The target is the DUF882 domain-containing protein from Sodaliphilus pleomorphus.

Target sequence: MKHFTMRELTHSATAQRLGINNEPTDAVKANLTTLVEHILDPLREAWGAPIIVTSGYRSPQLNKAVHGAASSQHMLGQAADIHAMSDNPEENRKLLDLIIKLGLPFDKLINEYPNRKMQPDWIHVSYSPMNRRQKFTCIKGKYIAGLNG
Starting binder, a 94-residue minibinder: GFEGEHKAILRQFSAGELSESEMMDRLYALFERELARARARHRRREGRPMDEAELLDAASLLMRRVRHIMQREGFDLIEVKPRDDAVEQAAGLQ

The two are predicted to dock like this:
């Protein structure tokens, strides 16, 4: 892992506040390493600036506390929620489009809470052996196929 | 206002005055109420309801405000509704 640390992929303000253990198992560490090697490091390299991870691994207890899905790939260490360092929708869309341009091998890619220009508030990306290449737009928990709603 | 109400709900939860489920219900209701207020203000100003593009912008801006409040109060972003394979299949997999 060149540009991301295990600490930032497992950090959670909610876990710290509630005393929830969010330490990854070896299997989860392997999945996080694979996500970084296939998706996040090549993306960061091409992007040329910091990428902020707001959520990576979620233990089952943490996932429940943040109201995450029962089958969330975050619980497997297979997913990360990210945004550009500037945290603005235009830059986030450029980051999303770069994942596509580079042909990165995602399992799911989600445009989260976009504005009318389909510029994301944040991005969810996952890697798994299923390699389904599913693309969604998500608004208030509703999924629409594609990255343009 | 909205920010004050949001902070109060989070602090009630941290104080043990709300269960996790009660906090989620109140945050969801607050989000929907604020979006409804934005739609009402738009209708008064423009003489018509918000169109789809305007609703997307309003929801996106409100979610950004929520993310910043959550971060400042020491919480991860909380999902509005749980996602699972069955819901994803029904909602997005034709």
């Amino acid at each position: 892992m060149k540009h991301f640390t295990m600490r930032e992929l497992t950090h959670s303000a909610t876990a710290q506040r509630l005393g929830i253990n969010n330490e990854p198992t070896d299997a989860v560490k392997a999945n996080l390493t694979t996500l970084v090697e296939h998706i996040l490091d090549p993306l960061r390299e091409a992007w040329g600036a910091p990428i902020i991870v707001t959520s990576g691994y979620r233990s089952p207890q943490l996932n429940k506390a943040v109201h995450g899905a029962a089958s969330s790939q975050h619980m497997l260490g297979q997913a990360a929620d990210i945004h550009a360092m500037s945290d603005n929708p235009e830059e986030n869309r450029k980051l999303l489009d770069l994942i596509i341009k580079l042909g990165l091998p995602f399992d799911k890619l989600i445009n989260e809470y976009p504005n009318r220009k389909m510029q994301p508030d944040w991005i969810h990306v996952s890697y798994s052996p299923m390699n389904r290449r599913q693309k969604f737009t998500c608004i208030k928990g509703k999924y629409i196929a594609g990255l343009n709603g | 206002g909205f920010e004050g109400e949001h902070k109060a709900i989070l602090r009630q939860f941290s104080a043990g005055e709300l269960s996790e489920s009660e906090m989620m219900d109140r945050l969801y209701a607050l989000f929907e109420r604020e979006l409804a207020r934005a739609r009402a203000r738009h209708r008064r100003r423009e003489g018509r309801p918000m169109d789809e593009a305007e609703l997307l912008d309003a929801a996106s801006l409100l979610m950004r405000r929520v993310r910043h409040i959550m971060q400042r109060e020491g919480f991860d972003l909380i999902e509005v509704k749980p996602r699972d394979d069955a819901v994803e299949q029904a909602a997005g997999l034709q």

Every structure described here is a computed model, and every reported effect on binding rests on a computational interface score, not on an experiment.

Step 1 starts from the starting binder as the template and makes D76W/E79D. Annotation for the binder: D76W/E79D is predicted to make it bind the target far worse, so the template stays as it is. D76 sits in the loop before helix 4. In the template its side chain hydrogen-bonds to the target's S12 and to the backbone of A13 and T14, while its own backbone bonds to T14. W76 keeps only that last bond. The likely reason is that a large, mostly nonpolar indole cannot replace a small, charged carboxylate among these polar partners. On helix 4, D79 keeps the salt bridge of E79 to the target's R58 but loses a backbone-to-backbone bond with V66, and its charge now lies near the target's D81, also negative. The whole pose shifts too, so the loss can't be assigned to one mutation.

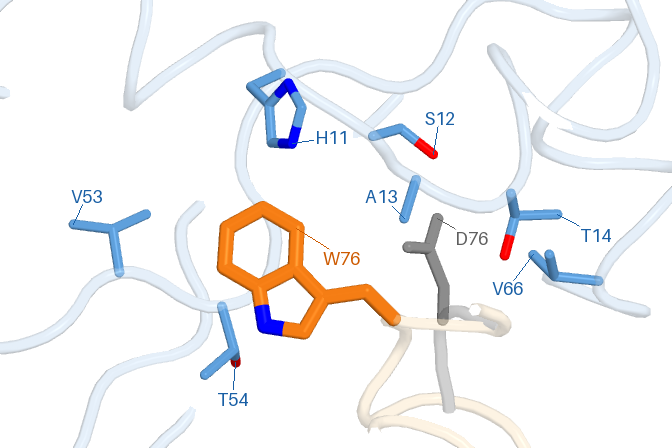
Close-up of D76W, with the old side chain in gray, the new one in orange and the target's residues, including S12, A13 and T14, in blue. Throughout, dashed lines are the polar contacts of just the one model drawn; a bond that most other predictions lack is treated as absent in the text.

Step 2 returns to the same template and tries D76L/D85N. In comparison to the template, the binder carrying D76L/D85N shows a large predicted loss of affinity for the target, and it is not kept. L76 rests against the target's A13 and still has its backbone bond to T14, but the side-chain hydrogen bonds to S12, A13 and T14 are gone. Leucine is close to aspartate in size but has no polar group, which probably explains why those bonds vanish. D85, on helix 4, has no lasting contact with the target in this template, and neither does N85. The pose shifts again, so some of the loss may come from elsewhere.

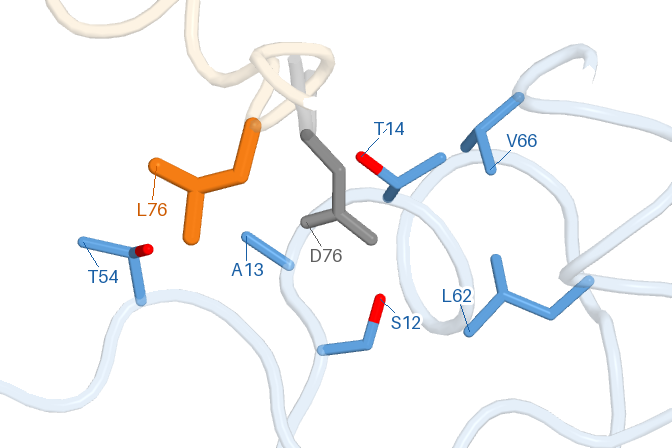
Close-up of D76L beside the target's S12, A13, T14 and V66.

Step 3 makes E32Q/K81Q, again on the starting binder. In the E32Q/K81Q variant, recognition of the target is predicted to be much poorer, and the template is unchanged. E32, on helix 2, forms a salt bridge with the target's K140; Q32 makes no lasting contact. Glutamine is about the same size as glutamate but uncharged, so the lost charge pairing is a plausible cause. K81, on helix 4, is only marginally near the target's H67, whereas Q81 picks up a hydrogen bond to Y143. That new bond evidently does not rescue the pair.

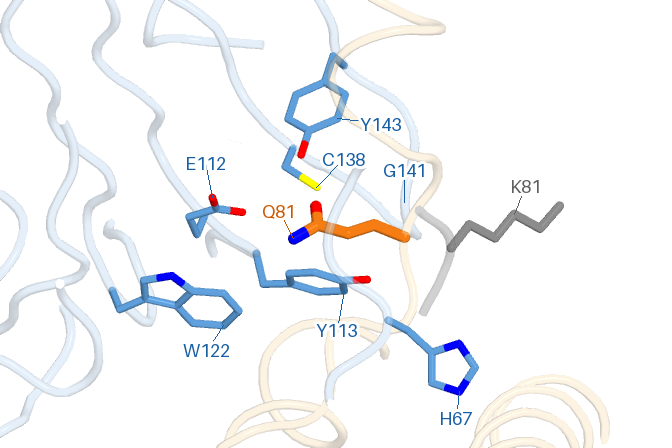
Close-up of K81Q, with the target's H67, E112, Y113, W122 and Y143 among the residues drawn.

Step 4 makes E20S/R83S on the same template. Annotation for the binder: E20S/R83S is expected to make it bind the target far worse, and neither mutation is carried forward. E20, on helix 2, lies against the target's A65, and the shorter S20 still does. R83, on helix 4, touches nothing steadily before or after. Elsewhere, I78 comes away from the target's V66, and E79 ends up near D81, another negative charge. D76, by contrast, gains contacts with A13 and T14. These modest shifts don't account for so large a predicted loss.

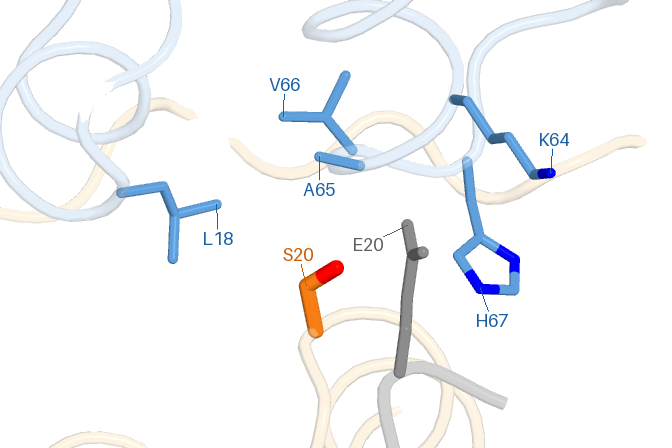
Close-up of E20S beside the target's L18, K64, A65, V66 and H67.

Step 5 makes D57E/L77Y, still on the starting binder. In comparison to the template, the binder carrying D57E/L77Y shows a large loss of modelled affinity for the target, and the template stands. D57, on helix 3, meets the target's R116 in several ways at once: a salt bridge, a side-chain hydrogen bond to its backbone, and close packing. L77, at the start of helix 4, covers the target's W122. For this variant the model is too uncertain to say which contacts the new side chains make. Glutamate has the same charge as aspartate but is longer, so the fit around R116 may suffer; the part played by L77Y stays open.

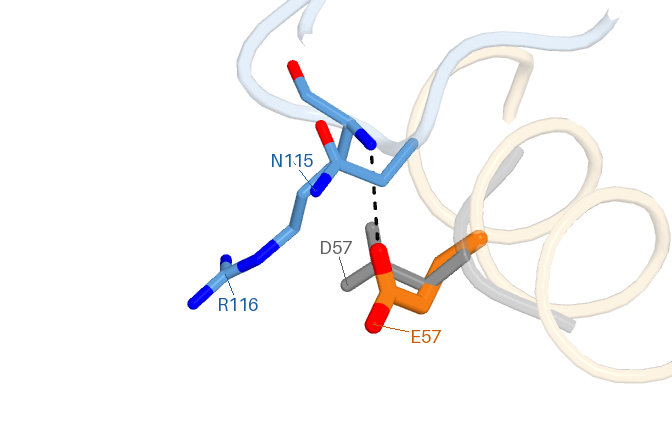
Close-up of D57E, with the target's N115 and R116.

Step 6 makes R67Q/G74I on that template. In the R67Q/G74I variant, recognition of the target is predicted to be much poorer, and the mutations are dropped. R67, on helix 3, forms salt bridges with the target's D87 and D121, bonds to the backbone of D121 and lies along W122. Glutamine has no positive charge to offer the two aspartates, which probably matters here. G74, in the loop, sits loosely near A13, T14 and R17, where isoleucine adds bulk. Once more the variant's pose can't be trusted, so its new contacts are unknown and the two effects can't be separated.

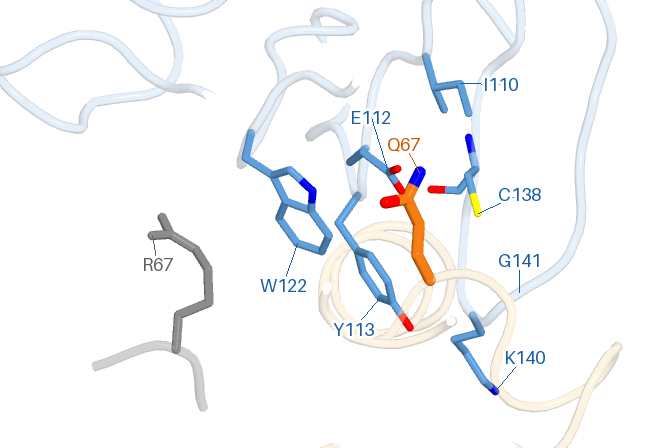
Close-up of R67Q, the variant laid onto the earlier design's pose, with the target's E112, Y113 and W122 among the residues drawn.

Step 7 makes D84M/E88F, both on helix 4. Annotation for the binder: D84M/E88F is predicted to make it bind the target better, so both mutations join the template. Neither D84 nor E88 has a lasting contact beforehand. M84 has none in this model either, but F88 lies against the target's Y113 and K140. A nonpolar aromatic ring can cover surface there that glutamate left untouched, which may be part of the gain. The pose also moves: E20 leaves A65 and forms a salt bridge with the target's R17, L77 reaches D81, and F13 and M24 lose their contacts with L18 and H67. The credit therefore belongs to the pair.

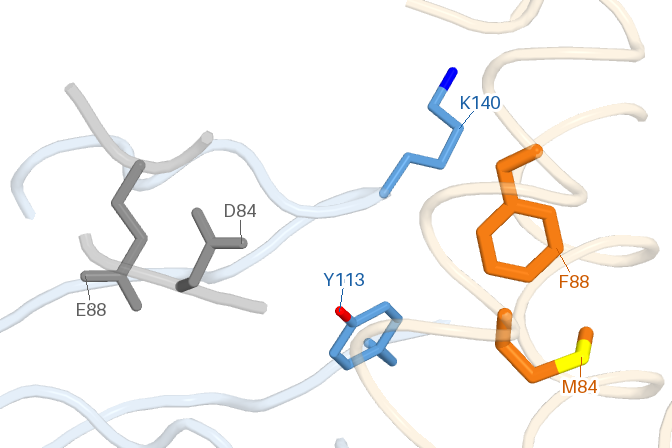
Close-up of E88F and D84M, the old binder laid onto the new pose, with the target's Y113 and K140.

Step 8 works from this new template and makes D57E/F88D. In comparison to the template, the binder carrying D57E/F88D shows a large predicted loss of affinity for the target, and it is set aside. E57 keeps none of D57's lasting contacts with R116, even though the charge is the same; the extra length is again the likely difference. D88 is only marginally near K140, where F88 had packed. Nearby, A53 loses R116, L56 loses I139, and E20 loses its salt bridge with R17. The two mutations fall together, so their shares are unknown.

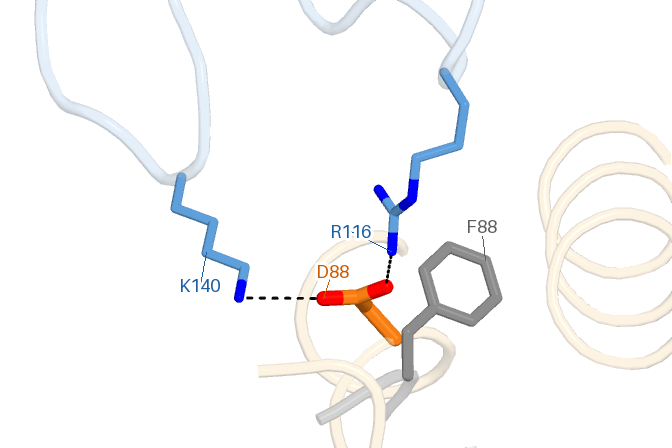
Close-up of F88D, the old binder laid onto the new pose, with the target's R116 and K140.

Step 9 makes H68D/Q71E, both on helix 3, on the step 7 template. In the H68D/Q71E variant, recognition of the target is expected to be poorer, and the template remains. H68 hydrogen-bonds to the target's D87, and D68 has no lasting contact. Placing a negative side chain near a negative aspartate probably drives them apart. Residue 71 sits at the margin near T54 either way. Some neighbors change as well: S60 loses its bond to the backbone of Y113, and M63 loses W122, while K81 gains W122.

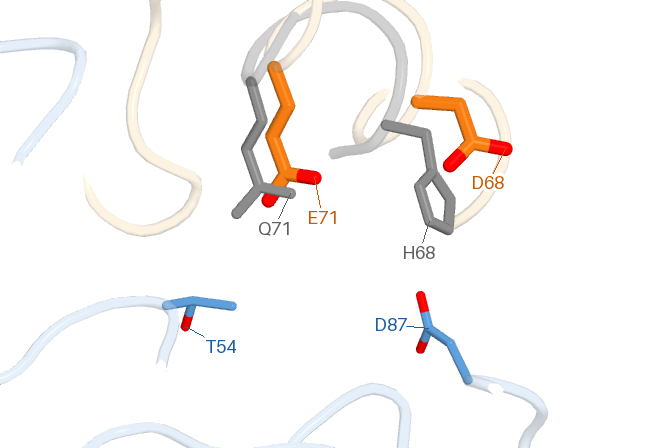
Close-up of H68D and Q71E, with the target's T54 and D87.

Step 10 makes L56A/S60A, also on helix 3 and on the same template. Annotation for the binder: L56A/S60A is predicted to make it bind the target far worse, and the template does not change. L56 rests against the target's R116 and I139, while S60 lies against N115 and bonds to the backbone of Y113. Neither alanine makes any lasting contact. Alanine's side chain is probably too short to cover what the two residues covered. The pose shifts, with E20, A53 and D57 all losing contacts, although K81 gains a salt bridge with D121.

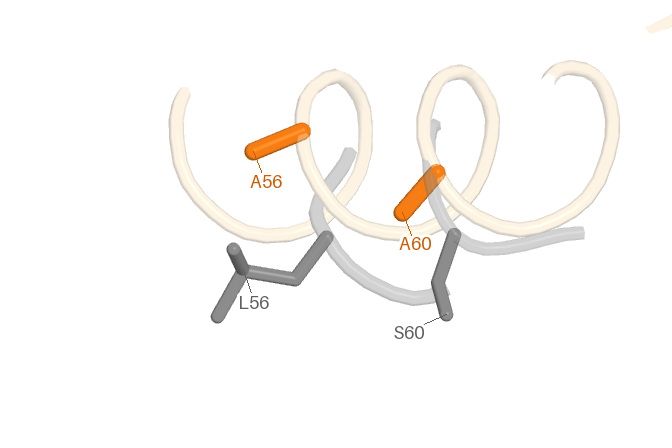
Close-up of L56A and S60A, the old binder laid onto the new pose, with no target residue close enough to be drawn.

Step 11 puts different residues at the same two positions, L56E/S60V, again on the step 7 template. In comparison to the template, the binder carrying L56E/S60V shows a predicted gain in affinity for the target, and both mutations are carried forward. E56 gives up I139 but stays against R116, where its negative charge should suit the arginine. V60 loses the serine's bond to the backbone of Y113 yet keeps its packing on N115. Losing that bond is thus compatible with a better prediction, provided the helix still meets the target here. E20 trades its salt bridge with R17 for a hydrogen bond to H67.

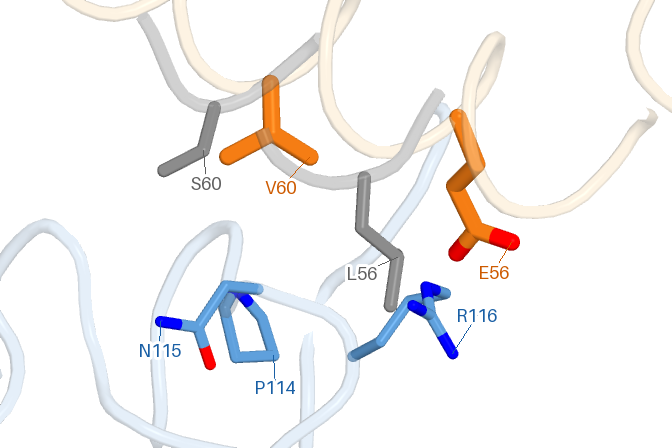
Close-up of L56E and S60V, the old binder laid onto the new pose, with the target's P114, N115 and R116.

Step 12 makes M63I/L77E on the template that now holds all four accepted mutations. In the M63I/L77E variant, recognition of the target is predicted to be intact, about level with the template, which is kept. On helix 3, M63 is only loosely near Y113, and I63 packs against it. E77 stays on W122 and gains a hydrogen bond to T54, but its charge comes close to the target's D81. The new bond and the like charges may roughly cancel.

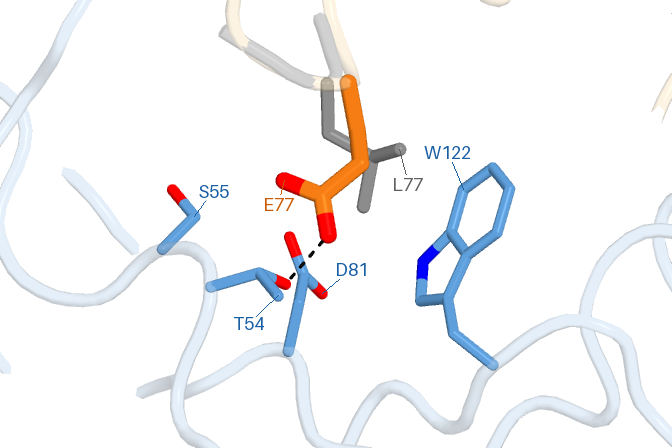
Close-up of L77E, with the target's T54, S55, D81 and W122.

Step 13 makes G74M/K81Y on the same template. Annotation for the binder: G74M/K81Y is expected to make it bind the target far worse, and it is not adopted. K81 now forms a salt bridge with the target's E112 and packs on Y113 and W122. Y81 still touches all three and hydrogen-bonds to E112, but it carries no positive charge to pair with the glutamate, a possible cause of the loss. M74 keeps the glycine's backbone bond to R17 and even adds packing on A13, Q16 and R17. Contacts alone would not foretell so large a drop.

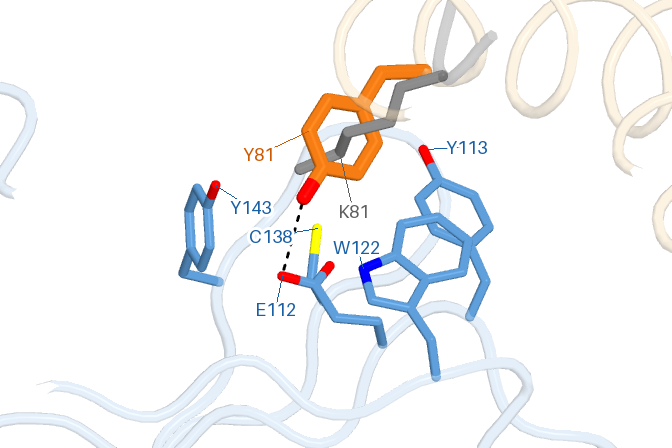
Close-up of K81Y, with the target's E112, Y113, W122, C138 and Y143.

Step 14 makes F13R/D76N on that template. In comparison to the template, the binder carrying F13R/D76N shows a large loss of predicted affinity for the target, and the template holds. N76 loses every bond D76 made to S12, A13 and T14 and lies against V66 instead. Asparagine is nearly the size of aspartate, so the missing negative charge is the likelier problem. On helix 1, F13 is only marginally near the target's R17, and R13 makes no lasting contact. E20 and E79 also lose their hydrogen bonds, to H67 and T14.

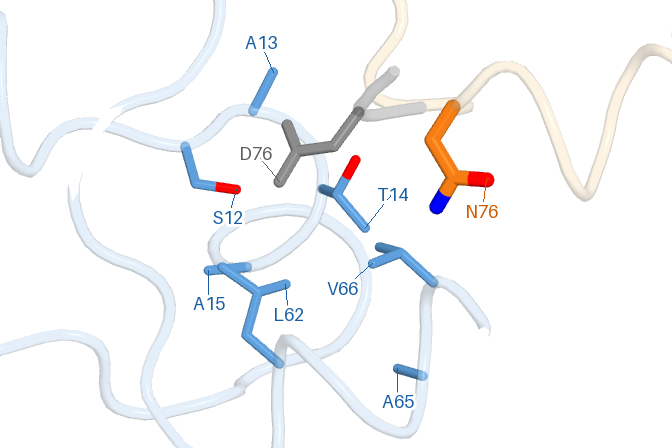
Close-up of D76N, with the target's S12, A13, T14, L62 and V66 among the residues drawn.

Step 15 makes D85K/F88L on helix 4, on the same template. In the D85K/F88L variant, recognition of the target is predicted to be intact, with no real difference from the template, which is not replaced. D85 now bonds to Y113 and to the backbone of G141, and packs on Y113 and K140; K85 is left only loosely near Y113 and G141. L88 still covers K140, as F88 did, presumably because both side chains are nonpolar. K81 loses its salt bridge with E112, yet the prediction doesn't fall, and the contacts don't show why.

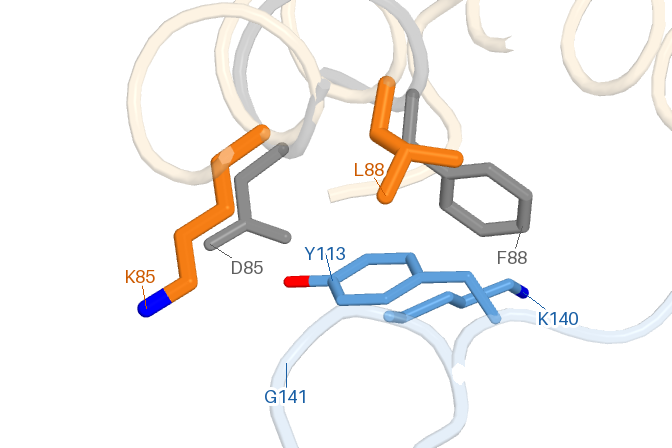
Close-up of D85K and F88L, with the target's Y113, K140 and G141.

The best design overall is the one from step 11, carrying D84M/E88F and L56E/S60V. It is predicted to bind far better than the starting binder.

Final binder sequence: GFEGEHKAILRQFSAGELSESEMMDRLYALFERELARARARHRRREGRPMDEAELEDAAVLLMRRVRHIMQREGFDLIEVKPRMDAVFQAAGLQ

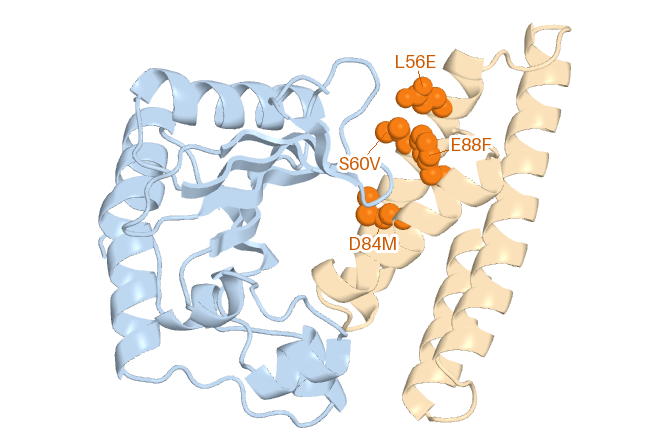
The whole final complex, with the target in pale blue, the binder in pale orange and the side chains that differ from the start as orange spheres.

What this target wants from a binder, as far as the predictions favor anything, is charge in the right places with nonpolar cover between. In the loop, position 76 favors aspartate, which serves S12, A13 and T14; tryptophan, leucine and asparagine all fare far worse, though each came with a partner mutation. On helix 3, position 57 favors aspartate against R116, and the longer glutamate fails twice, also in company. R64 and R67 offer positive charge to D87 and D121; R67Q does badly alongside G74I, and R64 is never tested. Position 68 favors histidine over aspartate beside D87. Positions 56 and 60 favor side chains that still reach R116 and N115, such as glutamate and valine, over alanine. On helix 4, position 88 favors a nonpolar side chain, phenylalanine or leucine, over K140, and M84 packs on Y113 and W122 in the final model. Lysine at 81 can pair with E112, and both replacements tried are in losing pairs, but step 15 shows that the pairing isn't strictly required. Position 77 tolerates glutamate, at least beside M63I. The things to avoid are removing charge that faces an opposite charge, setting negative side chains near D81 or D87 without a compensating contact, and trimming helix 3 where it meets the target.